Q: The target is a fungal N-terminal domain-containing protein from Physalacriaceae.

Target sequence: MAEALGIVSSIITLIETSHTIVEYLKDVKEAPKERNKLSKELSTLEIHLGAMNQLTQIEDADDPWLATVQRLSGPFAQLDVLLKGLKKKLKPASDGIGKTKQRLLWKFSKESVEDALKKIERIKSLVIVAFQHDHV

Starting minibinder sequence: DQQLINFLKKYIKTVENADDSDDKYLNDQIVEVAIHFRARVERKVKEPEVQKLLERLKKAIEAYLARQ

The two are predicted to dock like this:
């Protein structure tokens, strides 16, 4: 019971963190291709998790699909760590003034951005597979 | 069911506008999840307003697929 509530809370937190990162990326001026790619991947992740969240609200407690979703708790915890790390690096300074230029994606190496994208894509693939196992 | 209705309206717009991006891989992923999501919601939620939105989502999915 507590893990079922925990997985829903985890999904909601991932959605909120992804959305915040996408908003922060709007102010990033440097590396527009990497910025756009990360923004698109996170926006797609938000949509997929949003759909999963809605299904967890309507499914019966004994539906086998909920057990499939709960098996994603480990992968979701890994994604949570990654997204919170990205958020922290992109967060504006406390007063923000004079620091806008330092919110550039260049604080990440290209390899670091590509590694983050691979991890996001892996987790998205696990979510998509979970949707494919939603027999009628 | 108001949260579901609000999400459906957003998702329908997302699918209807998928071609605005030239990233076909991401567009296909959005539509693939939409197909499975619609099927499960249609089975579980019989409320007429929800069913009407699911028909809109179905049409958006079909329109996307026809353009591919």
């Amino acid at each position: 019971m507590a893990e079922a509530l925990g997985i829903v809370s985890s999904i909601i937190t991932l959605i909120e963190t992804s959305h915040t990162i996408v908003e922060y990326l709007k102010d990033v001026k440097e590396a527009p291709k990497e910025r756009n790619k990360l923004s698109k991947e996170l926006s797609t992740l938000e949509i997929h998790l949003g759909a999963m969240n809605q299904l967890t609200q309507i499914e019966d407690a004994d539906d086998p699909w909920l057990a499939t979703v709960q098996r994603l708790s480990g992968p979701f915890a890994q994604l949570d760590v990654l997204l919170k790390g990205l958020k922290k690096k992109l967060k504006p300074a406390s007063d923000g003034i004079g620091k806008t230029k330092q919110r550039l994606l260049w604080k990440f190496s290209k390899e670091s951005v590509e590694d983050a994208l691979k991890k996001i894509e892996r987790i998205k693939s696990l979510v998509i597979v979970a949707f494919q196992h939603d027999h009628v | 069911d108001q949260q579901l209705i609000n999400f459906l309206k957003k998702y329908i717009k997302t699918v209807e506008n998928a071609d605005d991006s030239d990233d076909k891989y991401l567009n296909d992923q959005i539509v693939e999840v939409a197909i499975h999501f619609r099927a499960r919601v249609e089975r579980k939620v019989k409320e007429p307003e929800v069913q009407k939105l699911l028909e809109r989502l179905k049409k958006a999915i079909e329109a996307y697929l026809a353009r591919q």

A: All structures and binding outcomes here are computed predictions, not laboratory measurements.

Q: Do D22A, Q29F and I30V together weaken the binder?

A: No, predicted binding is stronger, so this variant becomes the parent sequence. On the binder's second helix, F29 trades hydrogen bonds to the target's E121 and K124 for packing against H48 and K124, keeping contact with I128. V30 settles against the target's T44, which isoleucine only grazed. Loop position 22 makes no lasting contact either way. The gain cannot be assigned to one mutation.

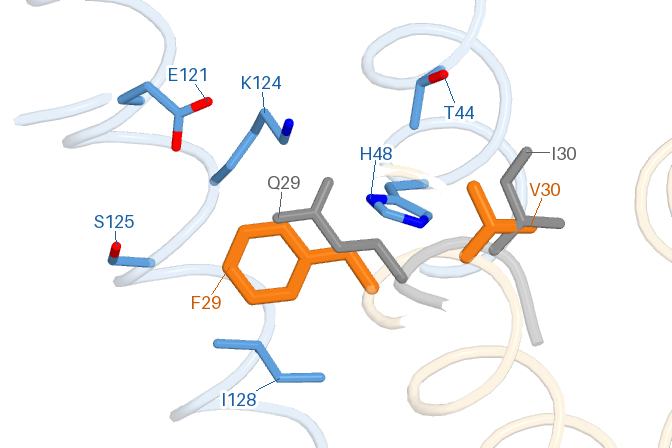
Q29F and I30V near the target's T44, H48, E121, K124 and I128, with old side chains gray, new ones orange and target residues blue. In every panel, a dashed line is a polar contact in that particular model; only those that persist from model to model count as bonds in the text.

Q: Do H36S and R40Y improve binding?

A: No, the variant is predicted to bind worse. The binder's R40, on the second helix, lies against the target's L55 and W65, hydrogen-bonds to the backbone of F131 and D134, and forms a salt bridge with D134. Uncharged tyrosine keeps only L55, a plausible cost. S36 still touches the target's F131 but exchanges Q132 for H135.

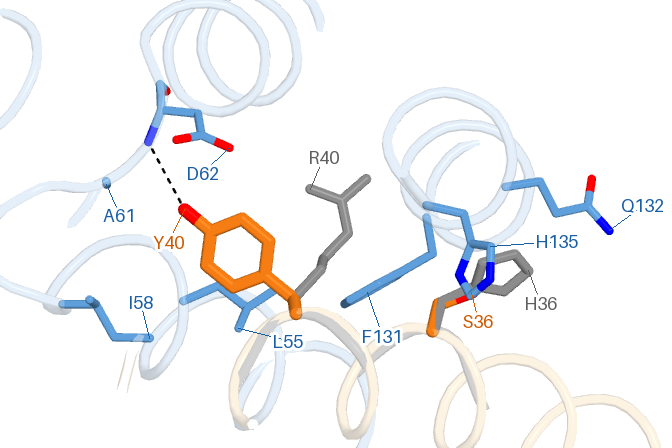
R40Y and H36S with the target's L55, F131, Q132 and H135.

Q: Would L4Q with R40A give the target a stronger partner than the parent sequence?

A: No, a far weaker one in the prediction, with no reliable bound arrangement. The binder's L4, on the first helix, normally rests against the target's Q54. Alanine at 40 lacks arginine's reach and charge, which may matter, though the two effects cannot be separated.

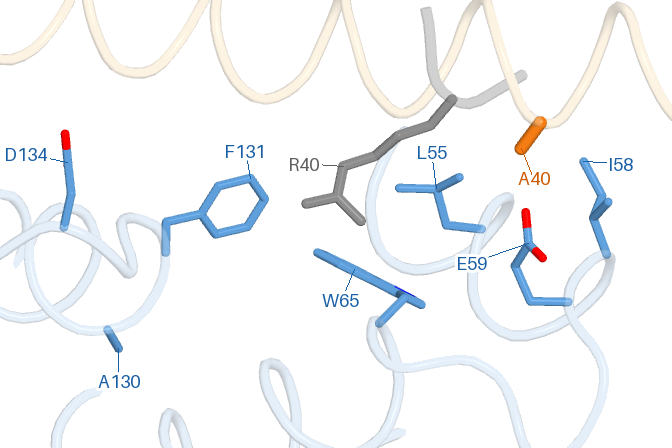
R40A with the target's L55, W65, F131 and D134.

Q: Is the A22S, H36F, R40I variant a weaker or stronger partner?

A: Much weaker, the prediction suggests. S22 stays out of steady contact, and F36 keeps the target's F131 and Q132 while adding H135. I40 retains only L55, and the binder's K10 loses its salt bridge to the target's E46. Hydrophobic bulk seems a poor substitute for arginine's polar network.

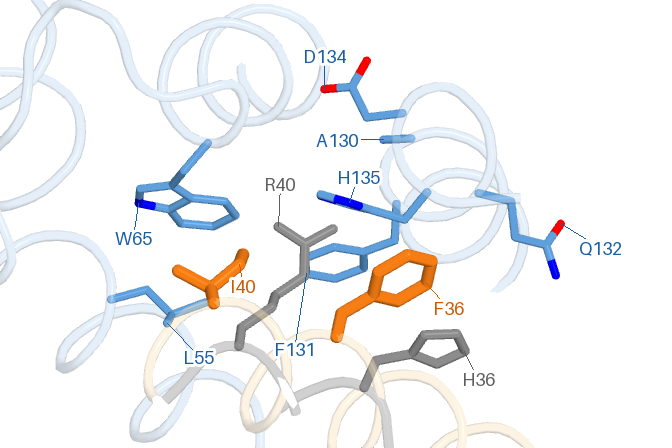
R40I and H36F with the target's L55, F131, Q132, D134 and H135.

Q: Do L4N, K10R and H36N make this a weaker binder?

A: Yes, far weaker as modelled. N4 adds a hydrogen bond to the target's Q54, R10 preserves lysine's contacts with E46 and I47, and N36 exchanges Q132 for H135 while keeping F131. These modest shifts do not explain so large a drop.

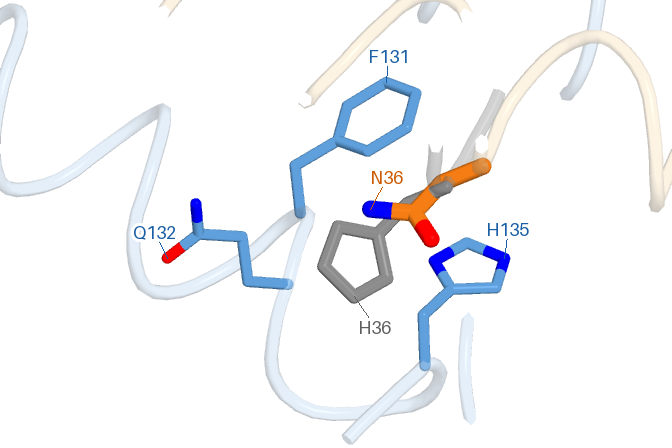
H36N beside the target's F131, Q132 and H135.

Q: Does the binder do better with Q3K, F37M and R40I?

A: No, predicted binding is much worse, and the binder cannot be placed with confidence. Its Q3 only brushes the target, but F37, on the second helix, sits among the target's A51, Q54, L55 and F131. Replacing that ring with flexible methionine while removing arginine may undo neighbouring anchors.

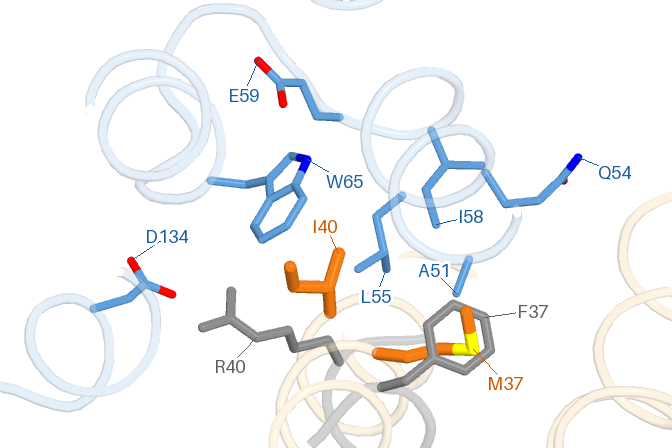
R40I and F37M with the target's A51, Q54, L55, W65 and D134.

Q: Would F7H with K44I make a stronger partner?

A: No, a far weaker one is expected, again without a dependable pose. In the parent sequence, F7 on the first helix covers the target's I47, G50, A51 and Q54, while K44 on the second pairs with the target's E59 and D63. Histidine is more polar than that patch may suit, and isoleucine cannot form salt bridges.

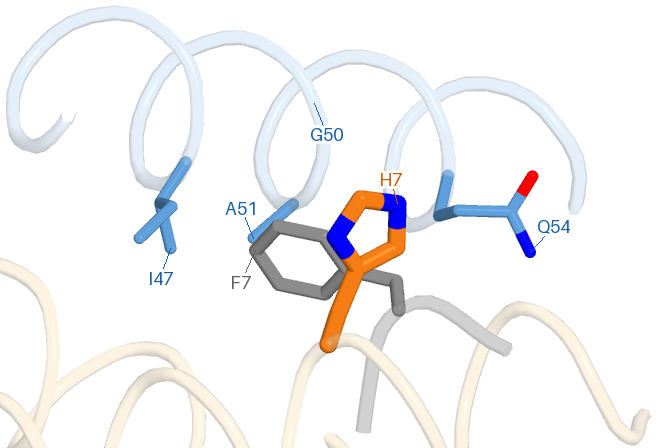
F7H against the target's I47, G50, A51 and Q54.

Q: Is the Y25R, L26R variant weaker or stronger?

A: Stronger, by the prediction, and it becomes the parent sequence. Early in the second helix, R25 turns tyrosine's hydrogen bond with the target's E121 into a salt bridge. R26 keeps leucine's packing on the target's K40 and T44 and pairs with E41, though it approaches the positive K40 and K124. The binder's D23 also gains a salt bridge to the target's K40. Better charge matching probably helps, but neither arginine is isolated.

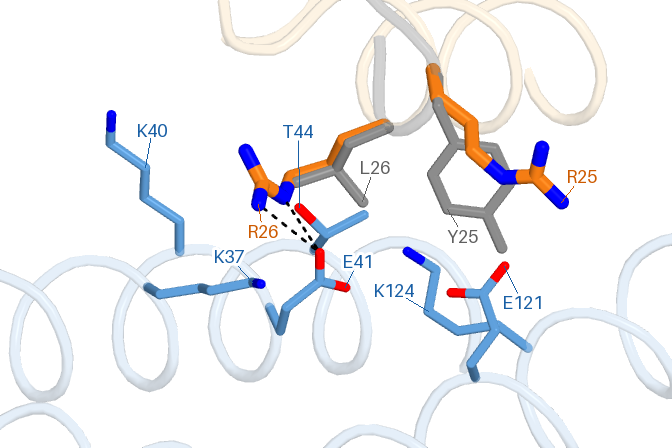
L26R and Y25R with the target's K40, E41, T44, E121 and K124.

Q: Do H36L and R40H weaken binding?

A: Yes, it is computed to be weaker. L36 still touches the target's F131 and Q132 but loses histidine's hydrogen bond to the F131 backbone. H40 lies against the target's L55 and D134, without arginine's salt bridge to E59 or its bond to the D134 backbone. Packing alone seems insufficient here.

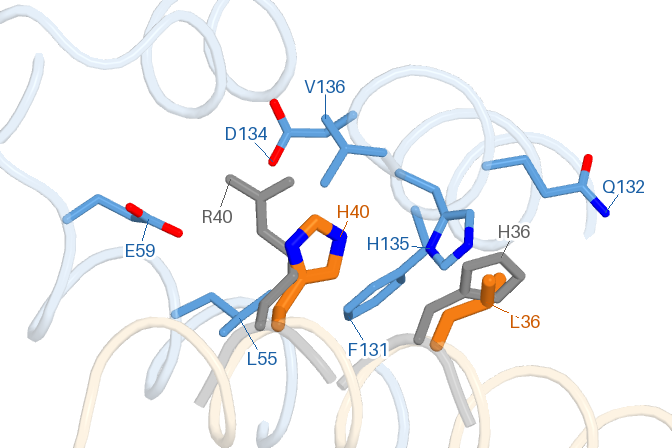
R40H and H36L with the target's L55, E59, F131, Q132 and D134.

Q: Do Y11F and F29Q improve binding?

A: Yes, predicted binding goes up, and both enter the parent sequence. F11, on the first helix, touches the target's I47 as tyrosine did, and shedding the hydroxyl may suit that nonpolar neighbour. Restored Q29 regains hydrogen bonds to the target's E121 and K124 and keeps I128. An aromatic ring at 29 is evidently unnecessary, though either mutation could supply the gain.

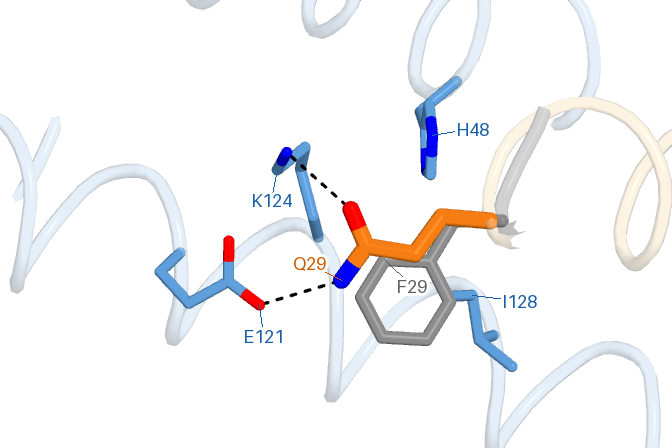
F29Q with the target's H48, E121, K124 and I128.

Q: Would L4F, D23G and V45I give the target a stronger partner?

A: No, a roughly equivalent one as modelled, so the parent sequence stays. F4 reaches the target's I58 as well as Q54, but loses the backbone hydrogen bond to Q54. In the loops, G23 gives up the salt bridge to the target's K40, and I45 touches I58 as valine did. Gains and losses may cancel.

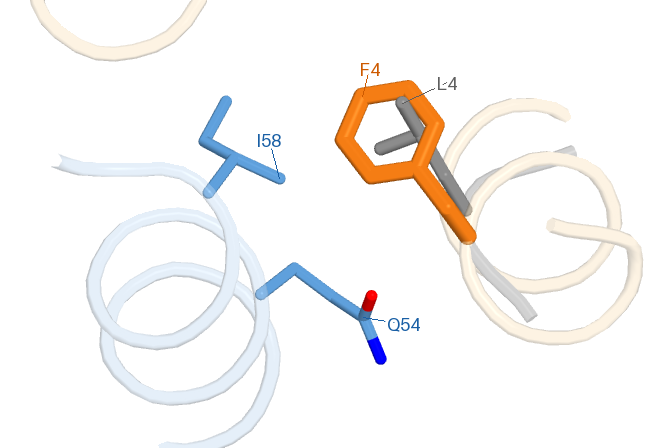
L4F beside the target's Q54 and I58.

Q: Is the F7M, T14V, R26M variant weaker or stronger?

A: Weaker, it appears from the prediction. M7 picks up the target's I47 but loses A51, while V14 moves from grazing I47 to resting on it. M26 loses the target's T44 and the E41 salt bridge, and the binder's D23 no longer pairs with the target's K40. Losing the flat ring at 7 may contribute.

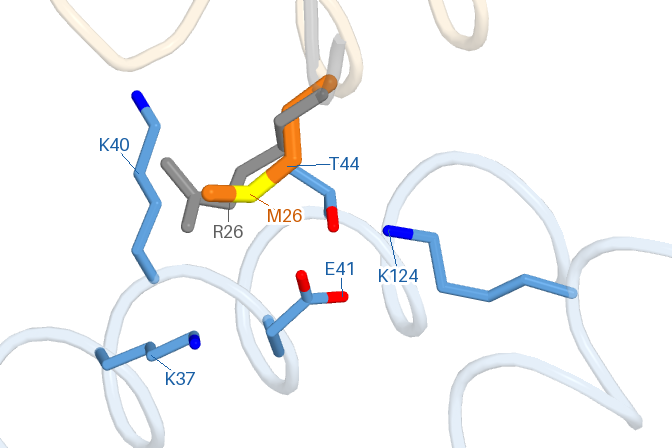
R26M with the target's K40, E41 and T44.

Q: Do L4A, V30A and K44L make a weaker binder?

A: Yes, weaker in the prediction. A4 scarcely reaches the target's Q54, and A30 leaves T44 and only skims H48. L44 lies against the target's I58 and E59 but gives up lysine's salt bridges to E59 and D60. Both thinner packing and lost charge pairing could hurt.

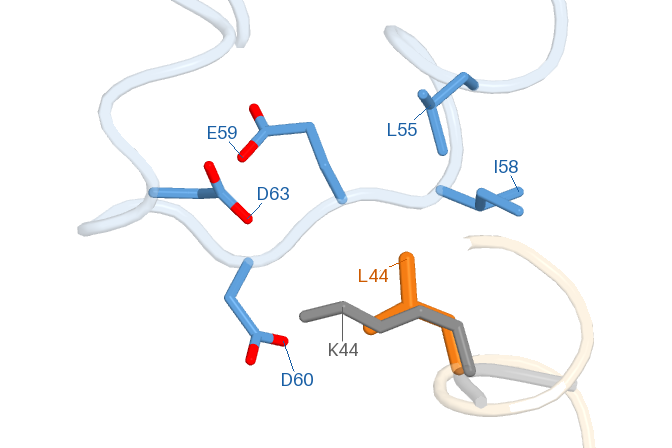
K44L with the target's I58, E59, D60 and D63.

Q: Does the binder bind better with D23W and V33N?

A: No, it is expected to bind worse. W23 rests against the target's K37 and K40 instead of forming a salt bridge with K40. On the second helix, V33 fits among the target's H48, I128 and F131. Asparagine hydrogen-bonds to H48 but loses I128, and its amide may suit this largely nonpolar site poorly.

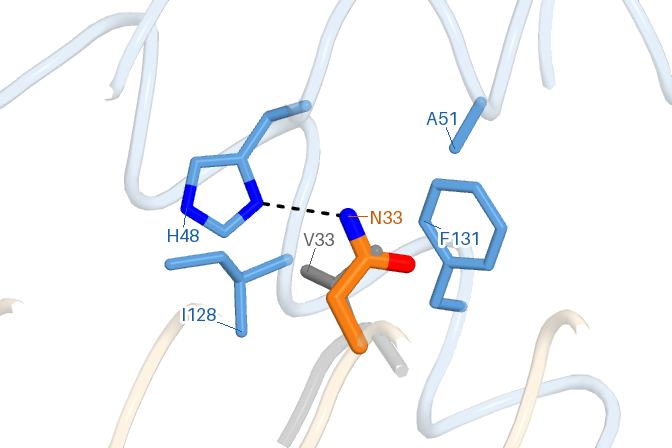
V33N among the target's H48, I128 and F131.

Q: Would F7S with R26Q make a stronger partner?

A: No, a much weaker one is predicted. Little S7 keeps the target's Q54 but leaves G50 and A51, and the binder's L4 and K10 also lose packing. Q26 replaces the salt bridge to the target's E41 with a hydrogen bond and loses T44. The loosened first helix is a plausible cause.

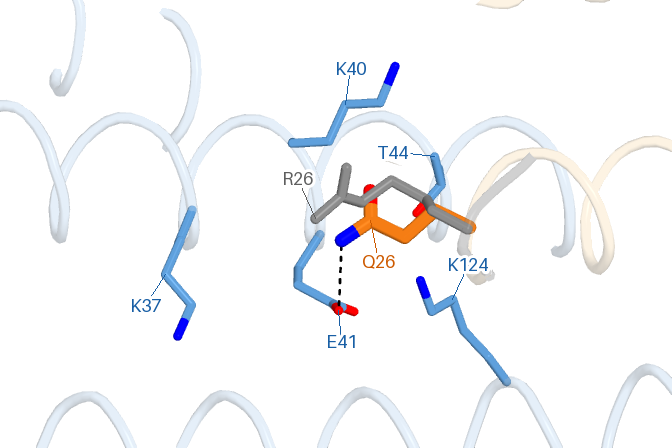
R26Q with the target's K40, E41 and T44.

Q: Is the R26I, V41M variant weaker or stronger?

A: Apparently neither, as predicted binding is about the same. I26 keeps packing on the target's K40, E41 and T44, shedding both the salt bridge and the nearby like charge. M41, on the second helix, adds the target's L55 to valine's I58 contact. Charge at 26 may be dispensable, unless methionine compensates. The parent sequence stays.

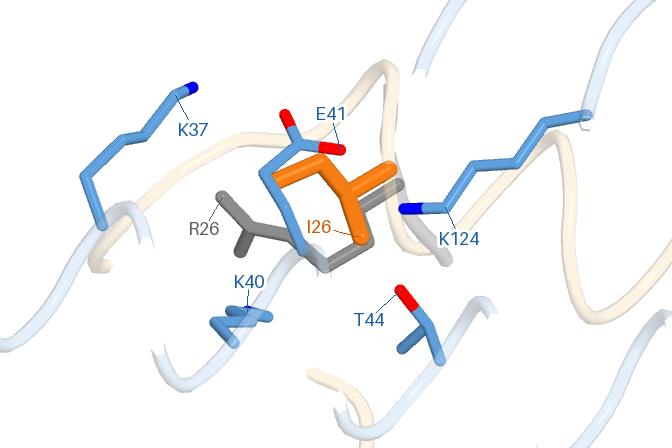
R26I with the target's K40, E41 and T44.

Q: Which design is best overall?

A: The one carrying Y11F, D22A, Y25R, L26R and I30V, with a confidently modelled interface and far better predicted binding than the start.

Final sequence: DQQLINFLKKFIKTVENADDSADKRRNDQVVEVAIHFRARVERKVKEPEVQKLLERLKKAIEAYLARQ

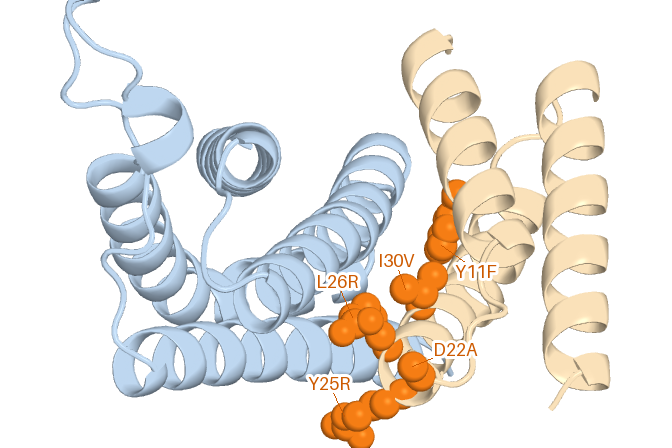
The final complex, with the target pale blue, the binder pale orange and side chains that differ from the start as orange spheres.

Q: What does this target want from a binder?

A: Mutations always came in groups, so advice on any single position is an inference. The predictions favor a nonpolar centre: binder F7 over the target's G50 and A51, F11 against I47, V33 among H48, I128 and F131, and F37 against A51, L55 and F131. Leucine or phenylalanine at binder position 4 covers the target's Q54, and V30 meets T44.

Around that centre, they favor matched polar groups: binder R40 and K44 toward the target's acidic E59, D60 and D134, K10 toward E46, R25 toward E121, Q29 bonding to E121 and K124, and H36 beside F131 and Q132. Binder positions 23, 26, 41 and 45 appear more forgiving.

The predictions disfavor replacing the binder's R40, F7 or H36, since every variant doing so fares worse. They also argue against small or polar side chains at 4, a polar one at 33, and hydrophobic replacements for K44.